# Shaping a minibinder against ATP synthase subunit delta

Our target was ATP synthase subunit delta from Candidatus Kaiserbacteria bacterium, possibly one domain of it: MTDELRTLLGTQTYNRADVAYHIGVLKEFLEYLFFTEHVSSPNQDTIASFAQKKEYGEQDTFFLERLPESFFKVFSQESFYKKLEQLADEAKNLPTLSLVVPVVLKPKQISEIGTWAREKILDNILLDIDVDPTISAGCQIVWNDILYDFGLNRQIKNHQTEIENTVHNFMHAIDNGK

We began with this 68-residue minibinder: RKYISPDGADPSQFEIFKELALMIQFFQFLNIVEDDDDDDDDDDDRELAEEFTRNYARVLRRAYEDEQ

Structure prediction before any mutation:
């Protein structure tokens, strides 16, 4: 894995879709730097002007603020399209951990899951998280084409009532503790 | 494969993903508690979520043992 891809992953970029999106935004930002502003080093004002011109919100360009100056120095007006193509191709081959959860996770929770996965499984892993509210509790995990089902389903039906009672008792504890 | 570390079909892979599932379930319990706007004691919320996560883990372990 190249240093550039490792640096991009370190910008709180955990989802496979986010990697692809950030490479696209990075391409537009480098075009802005080289062809509009004619600068070689971005700063906060440069990122803000780019975001305003492209009508991006903070969530679209925040990762640019986390990239070090040394990251941008590897790109030149003559080479950046080729380097970005190489980055995108390399990212397509990264291993992916697929998760299905019943409720949307907060961004900080996703980063904790991603950090955990990079420490415990592979340092270059990407997440692919889907939300399926029909899962009452737990989650489903797919890795290397193997499904690990930790949710309420018919495979654990002998204990489904006990699992449902655990969730139900949790909800009652919250109501009573108010 | 001589050395199936985290990216392989190692039998210990199940235990690693069980840990992940418990972390996700903990986040779900925590999110339910934190949606209460009047809750101003995060340590109590975290402790409650941890208690129910342990109860869930116990049930999940029994379910998997019975399937064997």

Let's look at the site, where residue numbers above 68 belong to the target and lower ones, unless marked, to the binder. The binder's first helix lay along a largely hydrophobic groove, lined by target Leu99, Val101, Trp116, Ile141, Tyr148 and Phe150. Its second helix rested against a target helix bearing Glu162, Ile163 and Phe170.

Every structure here was computed, and every change in binding reflects how a prediction model judged that variant's interface, with nothing measured. Each step was compared with the baseline, the best design up to that point.

## The groove and the neighbouring helix

Step 1, I24F, was predicted to be deleterious. Binder Ile24 had nestled against target Leu99, Val101 and Cys139. Phenylalanine gave up Leu99 and reached Pro102 and Leu105 instead, which suggests that the ring fitted this part of the groove less well than a compact, branched side chain.

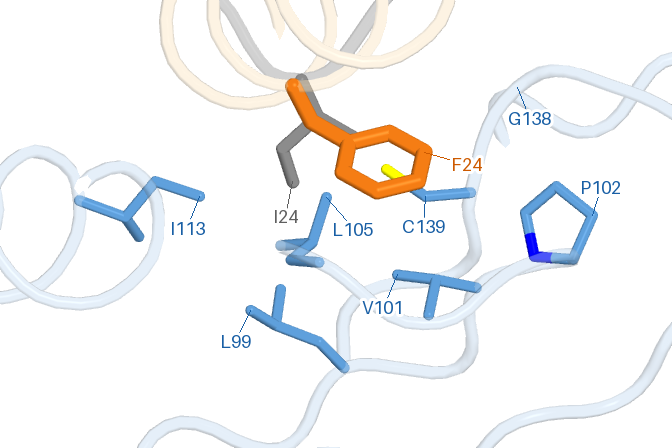
I24F, with the old side chain in gray, the new one in orange and target residues, including Leu99, Val101 and Cys139, in blue. These views use one predicted model apiece and draw its polar contacts as dashes; a bond that most other predictions lack is treated as absent in the text.

In step 2, V59I came out neutral in the model. Isoleucine kept valine's contacts with target Glu162 and Ile163 and added His159, while binder Ala63 lost His159. That looked like an even trade, and the baseline stayed put.

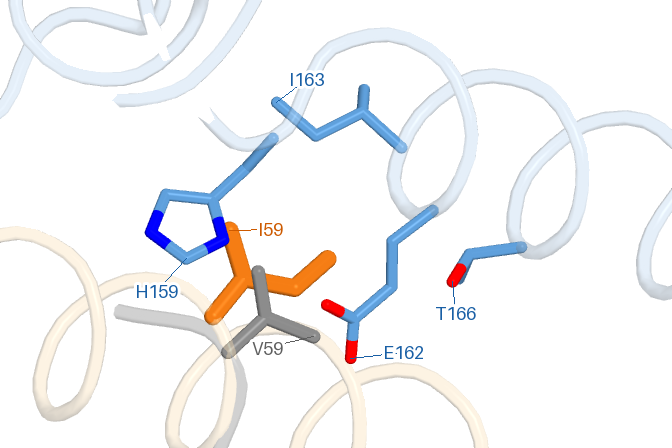
V59I beside target His159, Glu162, Ile163 and Thr166.

With F17D, step 3 gave a design far less likely to bind, by the model. Binder Phe17 had been surrounded by target Leu97, Ile121, Ile141, Trp143, Tyr148 and Phe150, and the variant could no longer be placed reliably. Aspartate probably cost twice over, removing a large ring and offering a charge to a greasy pocket.

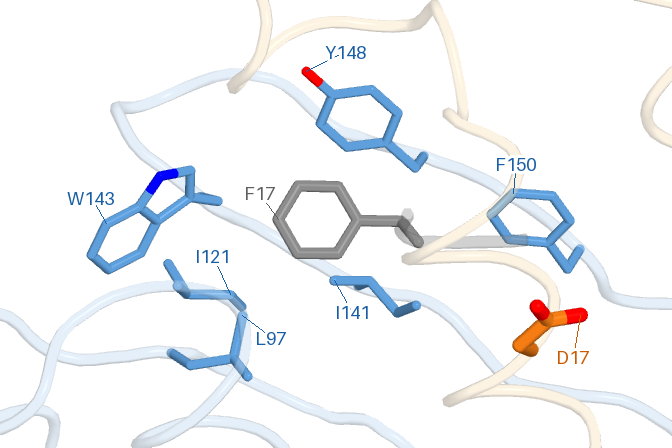
F17D laid onto the earlier pose, among target Leu97, Ile121, Ile141, Trp143, Tyr148 and Phe150.

Step 4 combined Q13W+L20F+E67K and was predicted to be strongly deleterious. Binder Leu20 had sat against target Trp116 and Ile141, whereas Gln13 and Glu67 only grazed the target. No dependable arrangement emerged afterwards. Crowding at position 20 is plausible, though we cannot separate the three substitutions.

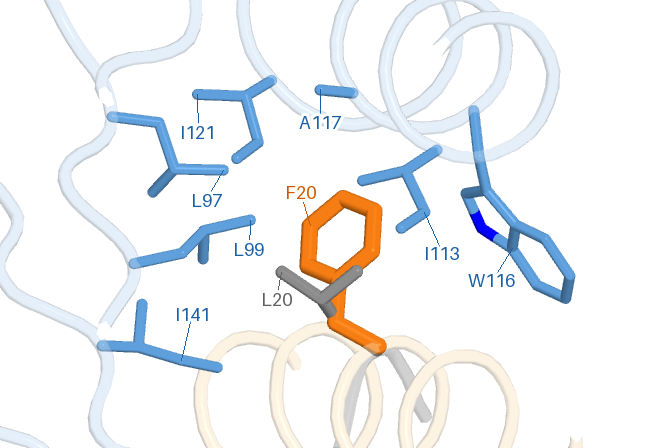
L20F among target residues including Leu99, Trp116 and Ile141.

## The rims of the groove

The model rated step 5, F14M+F27H+A63L, neutral. Met14 held on to target Phe150 and added Tyr148. His27 still lay against Gln109 and Ile113 and now hydrogen-bonded to Glu112, while position 63 moved from His159 to Gln155. These edges seemed to tolerate different chemistry, but nothing was carried forward.

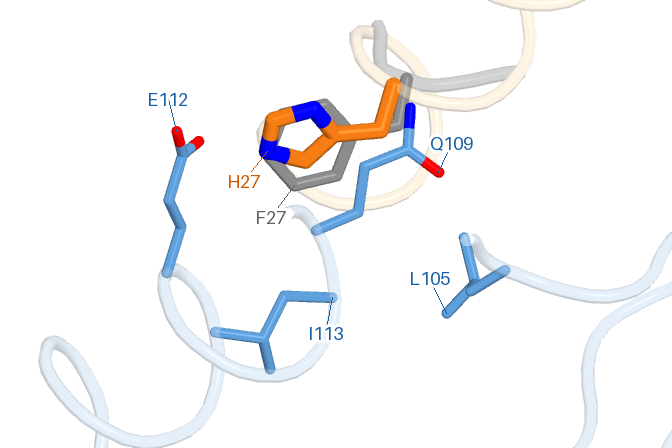
F27H beside target Leu105, Gln109, Glu112 and Ile113.

For step 6, N31Y+E34Q+Y56Q, the prediction was strongly deleterious. The binder lost Asn31's hydrogen bond to target Gln109, Glu34's salt bridge to Lys106 and Tyr56's hydrogen bond to the Phe150 backbone. The replacements made little contact and the binder shifted, so these polar links may together have held it in register.

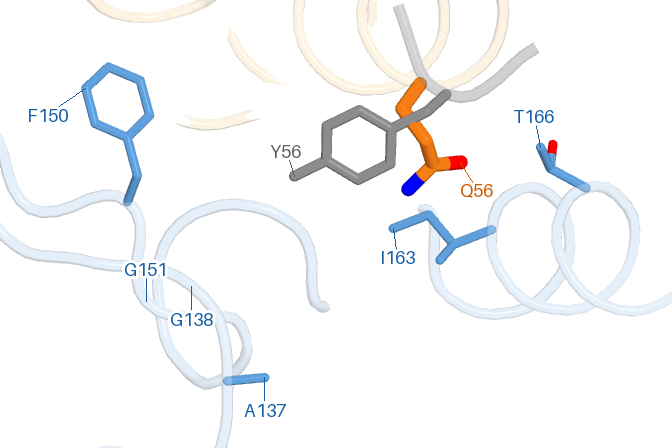
Y56Q near target Gly138, Phe150, Ile163 and Thr166.

Step 7, L20P+L48A+Y64V, made binding much less likely in the model. Leu20 had touched target Trp116 and Ile141, Leu48 had met Ala173, and Tyr64 had engaged Asp149 and Phe150. The variant found no convincing placement. Proline lacks the backbone hydrogen that a helix needs and may have disturbed the first helix, though the other substitutions also removed bulk.

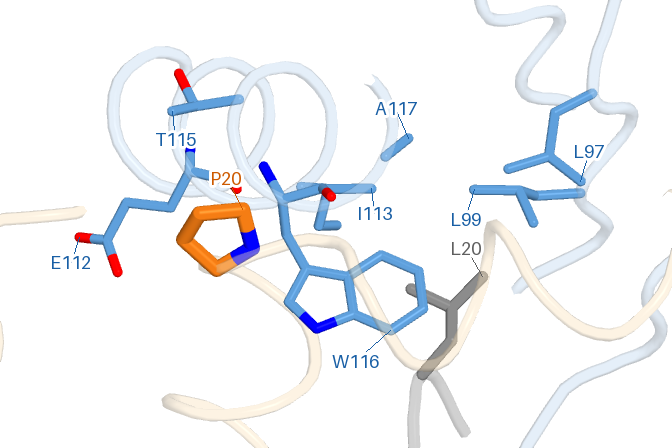
L20P laid onto the earlier pose, near target Leu99, Ile113 and Trp116.

F14Y+K18R+E19Q, step 8, was predicted to be neutral. Tyr14 and Arg18 both stayed on target Phe150, and Tyr14 also reached Tyr148. Gln19 still leaned on Trp116 without glutamate's hydrogen bond. These conservative substitutions apparently preserved enough packing, and the starting design remained the baseline.

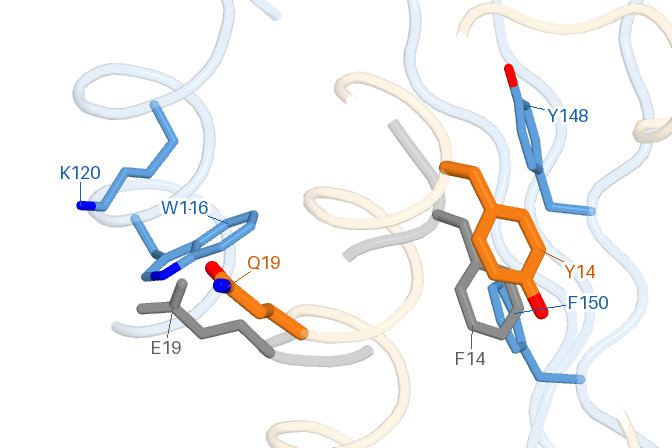
F14Y and E19Q with target Trp116, Lys120, Tyr148 and Phe150.

## The second helix and the outer contacts

Step 9 was N55D, which the model predicted to be beneficial. Both asparagine and aspartate merely brushed target Thr166, so the local contacts don't explain the gain. Far away, binder Tyr3 picked up target Val142, and Pro6 and Ala9 picked up Tyr148, while Ala63 lost His159. Asp55 entered the baseline.

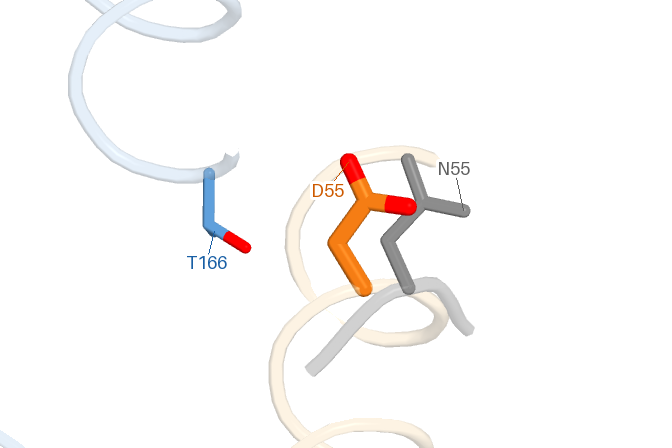
N55D next to target Thr166.

In step 10, E34R+D55G+Y56R left the design less likely to bind, by the model. Arg34 put a positive charge beside target Lys106, where glutamate had made a salt bridge. Arg56 lost tyrosine's contacts with Gly138, Leu152 and the Phe150 backbone, Gly55 made no lasting contact, and the binder moved. Repulsion, lost packing and a helix loosened by glycine could each have contributed.

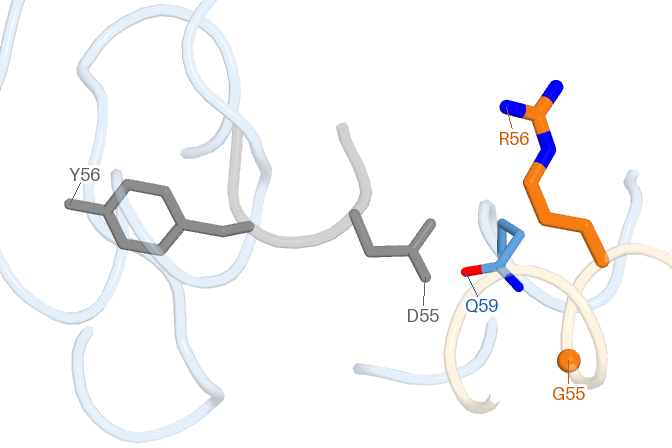
Y56R and D55G, with the old binder laid onto the new pose and the target's Gln59 drawn.

Step 11, E19Y+F27Y+E67A, was computed to be strongly deleterious. Tyr19 settled against target Trp116, and Tyr27 kept phenylalanine's packing while adding a hydrogen bond to Glu112. Against that, Glu67's salt bridge to target Arg154 disappeared, as did Gln28's bond to the Val103 backbone and Ile32's contact with Phe170. Those changes don't readily account for so large a drop.

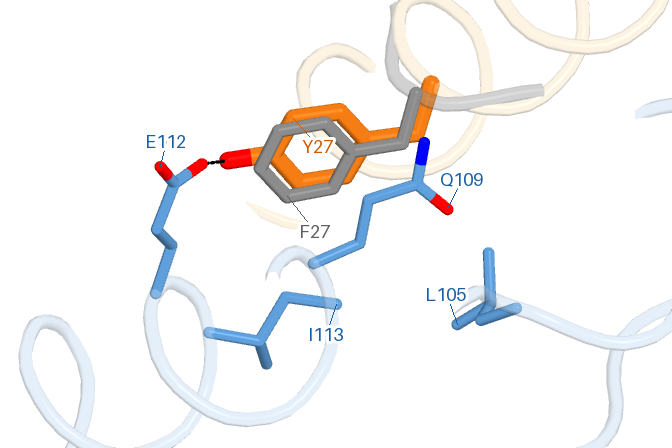
F27Y alongside target Leu105, Gln109, Glu112 and Ile113.

## The binder's N-terminus and the target's strands and loops

P6F+K18Y+V59I, step 12, gave a design more likely to bind, according to the model. Pro6 had touched target Tyr148, whereas Phe6 lay on Phe150. Tyr18 largely withdrew from Phe150, binder Tyr64 lost it too, and Ile59 kept valine's partners. Since V59I alone had been neutral earlier, the rearrangement around Phe150 is a tempting explanation, though an unproven one. All three substitutions were carried forward.

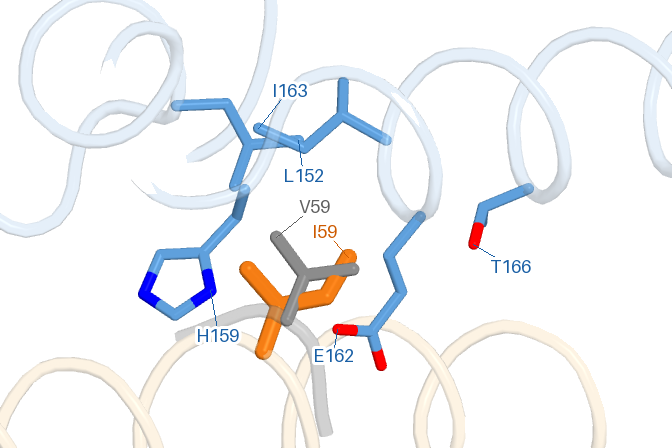
V59I with target Leu152, His159, Glu162, Ile163 and Thr166.

Step 13 brought S5D+Q25T+Q28K and was predicted to be beneficial. Thr25 preserved glutamine's hydrogen bond to the target's Gly138 backbone. Lys28 stayed against Pro102 and Val103 but exchanged a bond to the Val103 backbone for bonds to those of Ile135 and Ser136, a natural job for a long side chain tipped with a hydrogen-bond donor.

Meanwhile, binder Ile4 and Phe6 formed backbone-to-backbone bonds with target Asp149, the kind that pair strands in a sheet. Asp5 sat near that same negative residue, so any repulsion was apparently outweighed. The credit belongs to the set, which became the baseline.

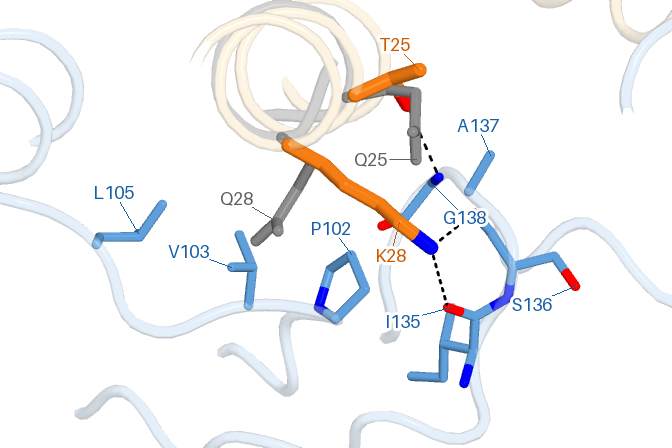
Q28K and Q25T near target Pro102, Val103, Ile135, Ser136 and Gly138.

The model found step 14, D5E+F6N+T25I, strongly deleterious. Neither Glu5 nor Asn6 held a steady contact, so Phe6's hold on target Asp149 and Phe150 was gone. Binder Lys2 also lost its backbone pairing with Asp145 and Leu147. Ile25 touched Gly138 but had no hydroxyl to bond with it. Both the loosened strand and that missing bond probably mattered.

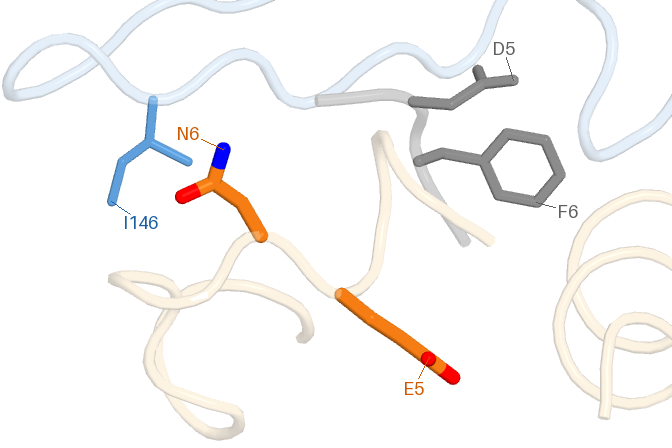
F6N and D5E, with the old binder laid onto the new pose and target Ile146 drawn.

## Packing along the helices and the strand

After L20H+N31H+L48I in step 15, binding was predicted to be far less likely. Leu20 had rested on target Trp116 and Ile141, Asn31 had bonded to Gln109 and the Val104 backbone, and Leu48 had met Ala173. The model could not settle on a position for the variant. Polar histidine may suit the groove poorly, although Leu20 was only ever replaced in company with other substitutions.

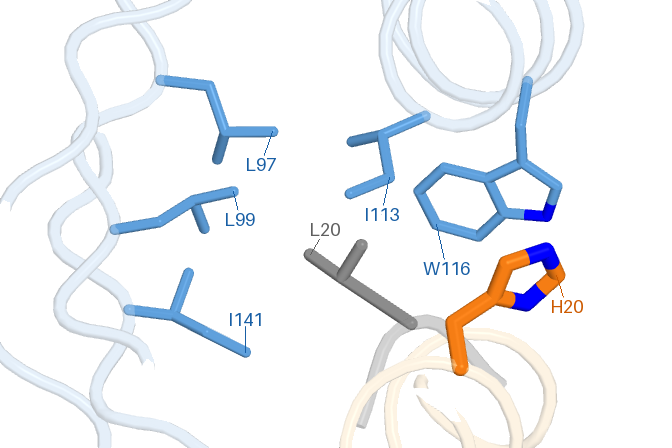
L20H laid onto the earlier pose, among target Leu97, Leu99, Ile113, Trp116 and Ile141.

Step 16, F14V+M23I+I59V, was deleterious by the model's estimate. Position 14 slipped from target Phe150 to Tyr148. Ile23 kept Trp116 but lost methionine's reach to Glu112 and Ile113, and Val59 touched Leu152 in place of Glu162 and Ile163. Binder Lys2 again lost its strand pairing. Shorter, branched side chains may have filled the interface less well.

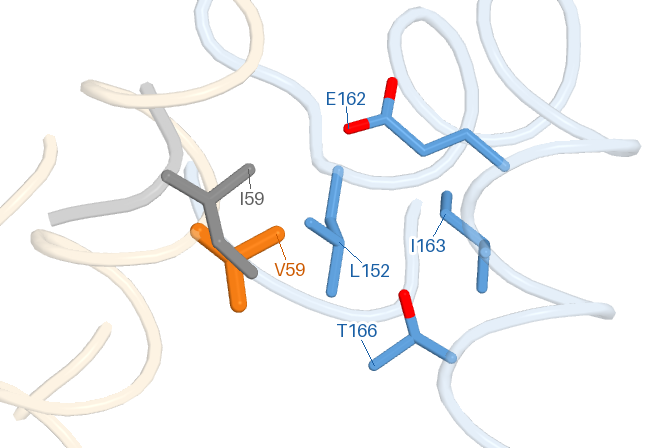
I59V beside target Leu152, Glu162, Ile163 and Thr166.

For Y3M+Y18K+L48F, step 17, the predicted effect was strongly deleterious. Met3 stayed on target Leu147 but lost tyrosine's packing and hydrogen bond with Asp149, and the backbone bonds from binder Ile4 and Phe6 to Asp149 went too. Position 18 remained marginal, and Phe48 added Phe170. Weaker strand pairing may have outweighed that extra packing.

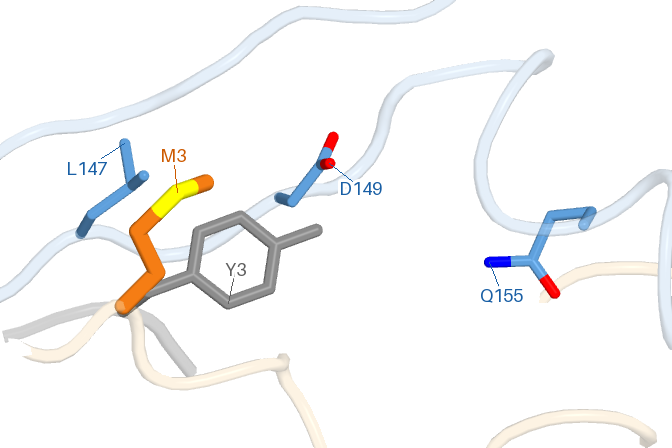
Y3M near target Leu147, Asp149 and Gln155.

Step 18, F29L, was predicted to be neutral. Leucine lay against target Phe170 as phenylalanine had, suggesting that this contact needed hydrophobic surface more than an aromatic ring. Other contacts came and went, and the baseline kept Phe29.

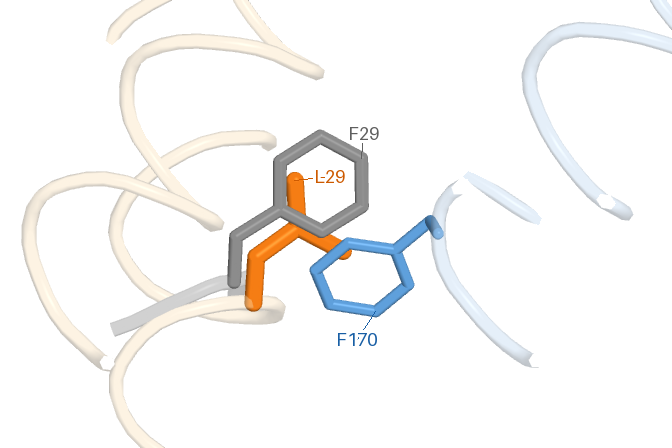
F29L against target Phe170.

## The whole interface

The best design overall was the one from step 13: RKYIDFDGADPSQFEIFYELALMITFFKFLNIVEDDDDDDDDDDDRELAEEFTRDYARILRRAYEDEQ

It carried S5D+P6F+K18Y+Q25T+Q28K+N55D+V59I. By the model, it was far more likely to bind than the starting design, and its interface was predicted with confidence.

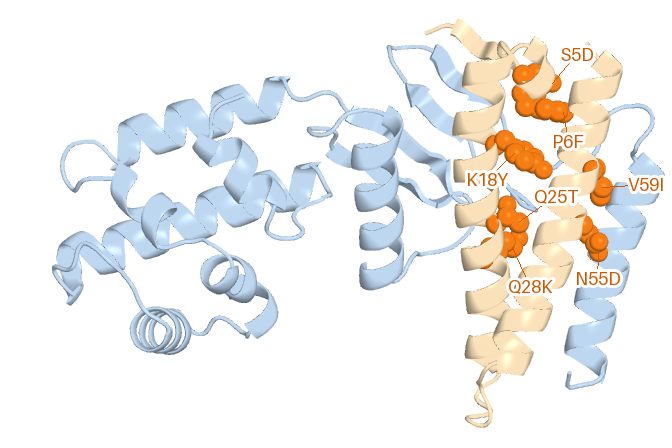
The final complex, with the target in pale blue, the binder in pale orange and the side chains that differ from the start as orange spheres.

So what does this target want? The predictions favor a hydrophobic helix face in the groove, with phenylalanine at binder position 17 and aliphatic side chains at 20 and 24. The evidence was most direct at 17 and 24, which were changed alone. They also favor an N-terminal strand paired with target Asp145 through Asp149, with aromatic Tyr3 and Phe6 on Leu147 and Phe150, although that evidence came from combined substitutions.

Around this core, the favored design offered hydrogen-bonding side chains at 25, 28, 31 and 56 to the target's exposed backbone, and a negative charge at 34 to Lys106. Aspartate was favored at 55 for unclear reasons. Position 29 accepted leucine or phenylalanine, and 59 accepted valine or isoleucine when changed alone.

The predictions argue against aspartate at 17 and a bulky ring at 24. More tentatively, they also discourage proline or rings at 20, a positive charge facing Lys106, the loss of Tyr56, and substitutions that loosen the paired strand.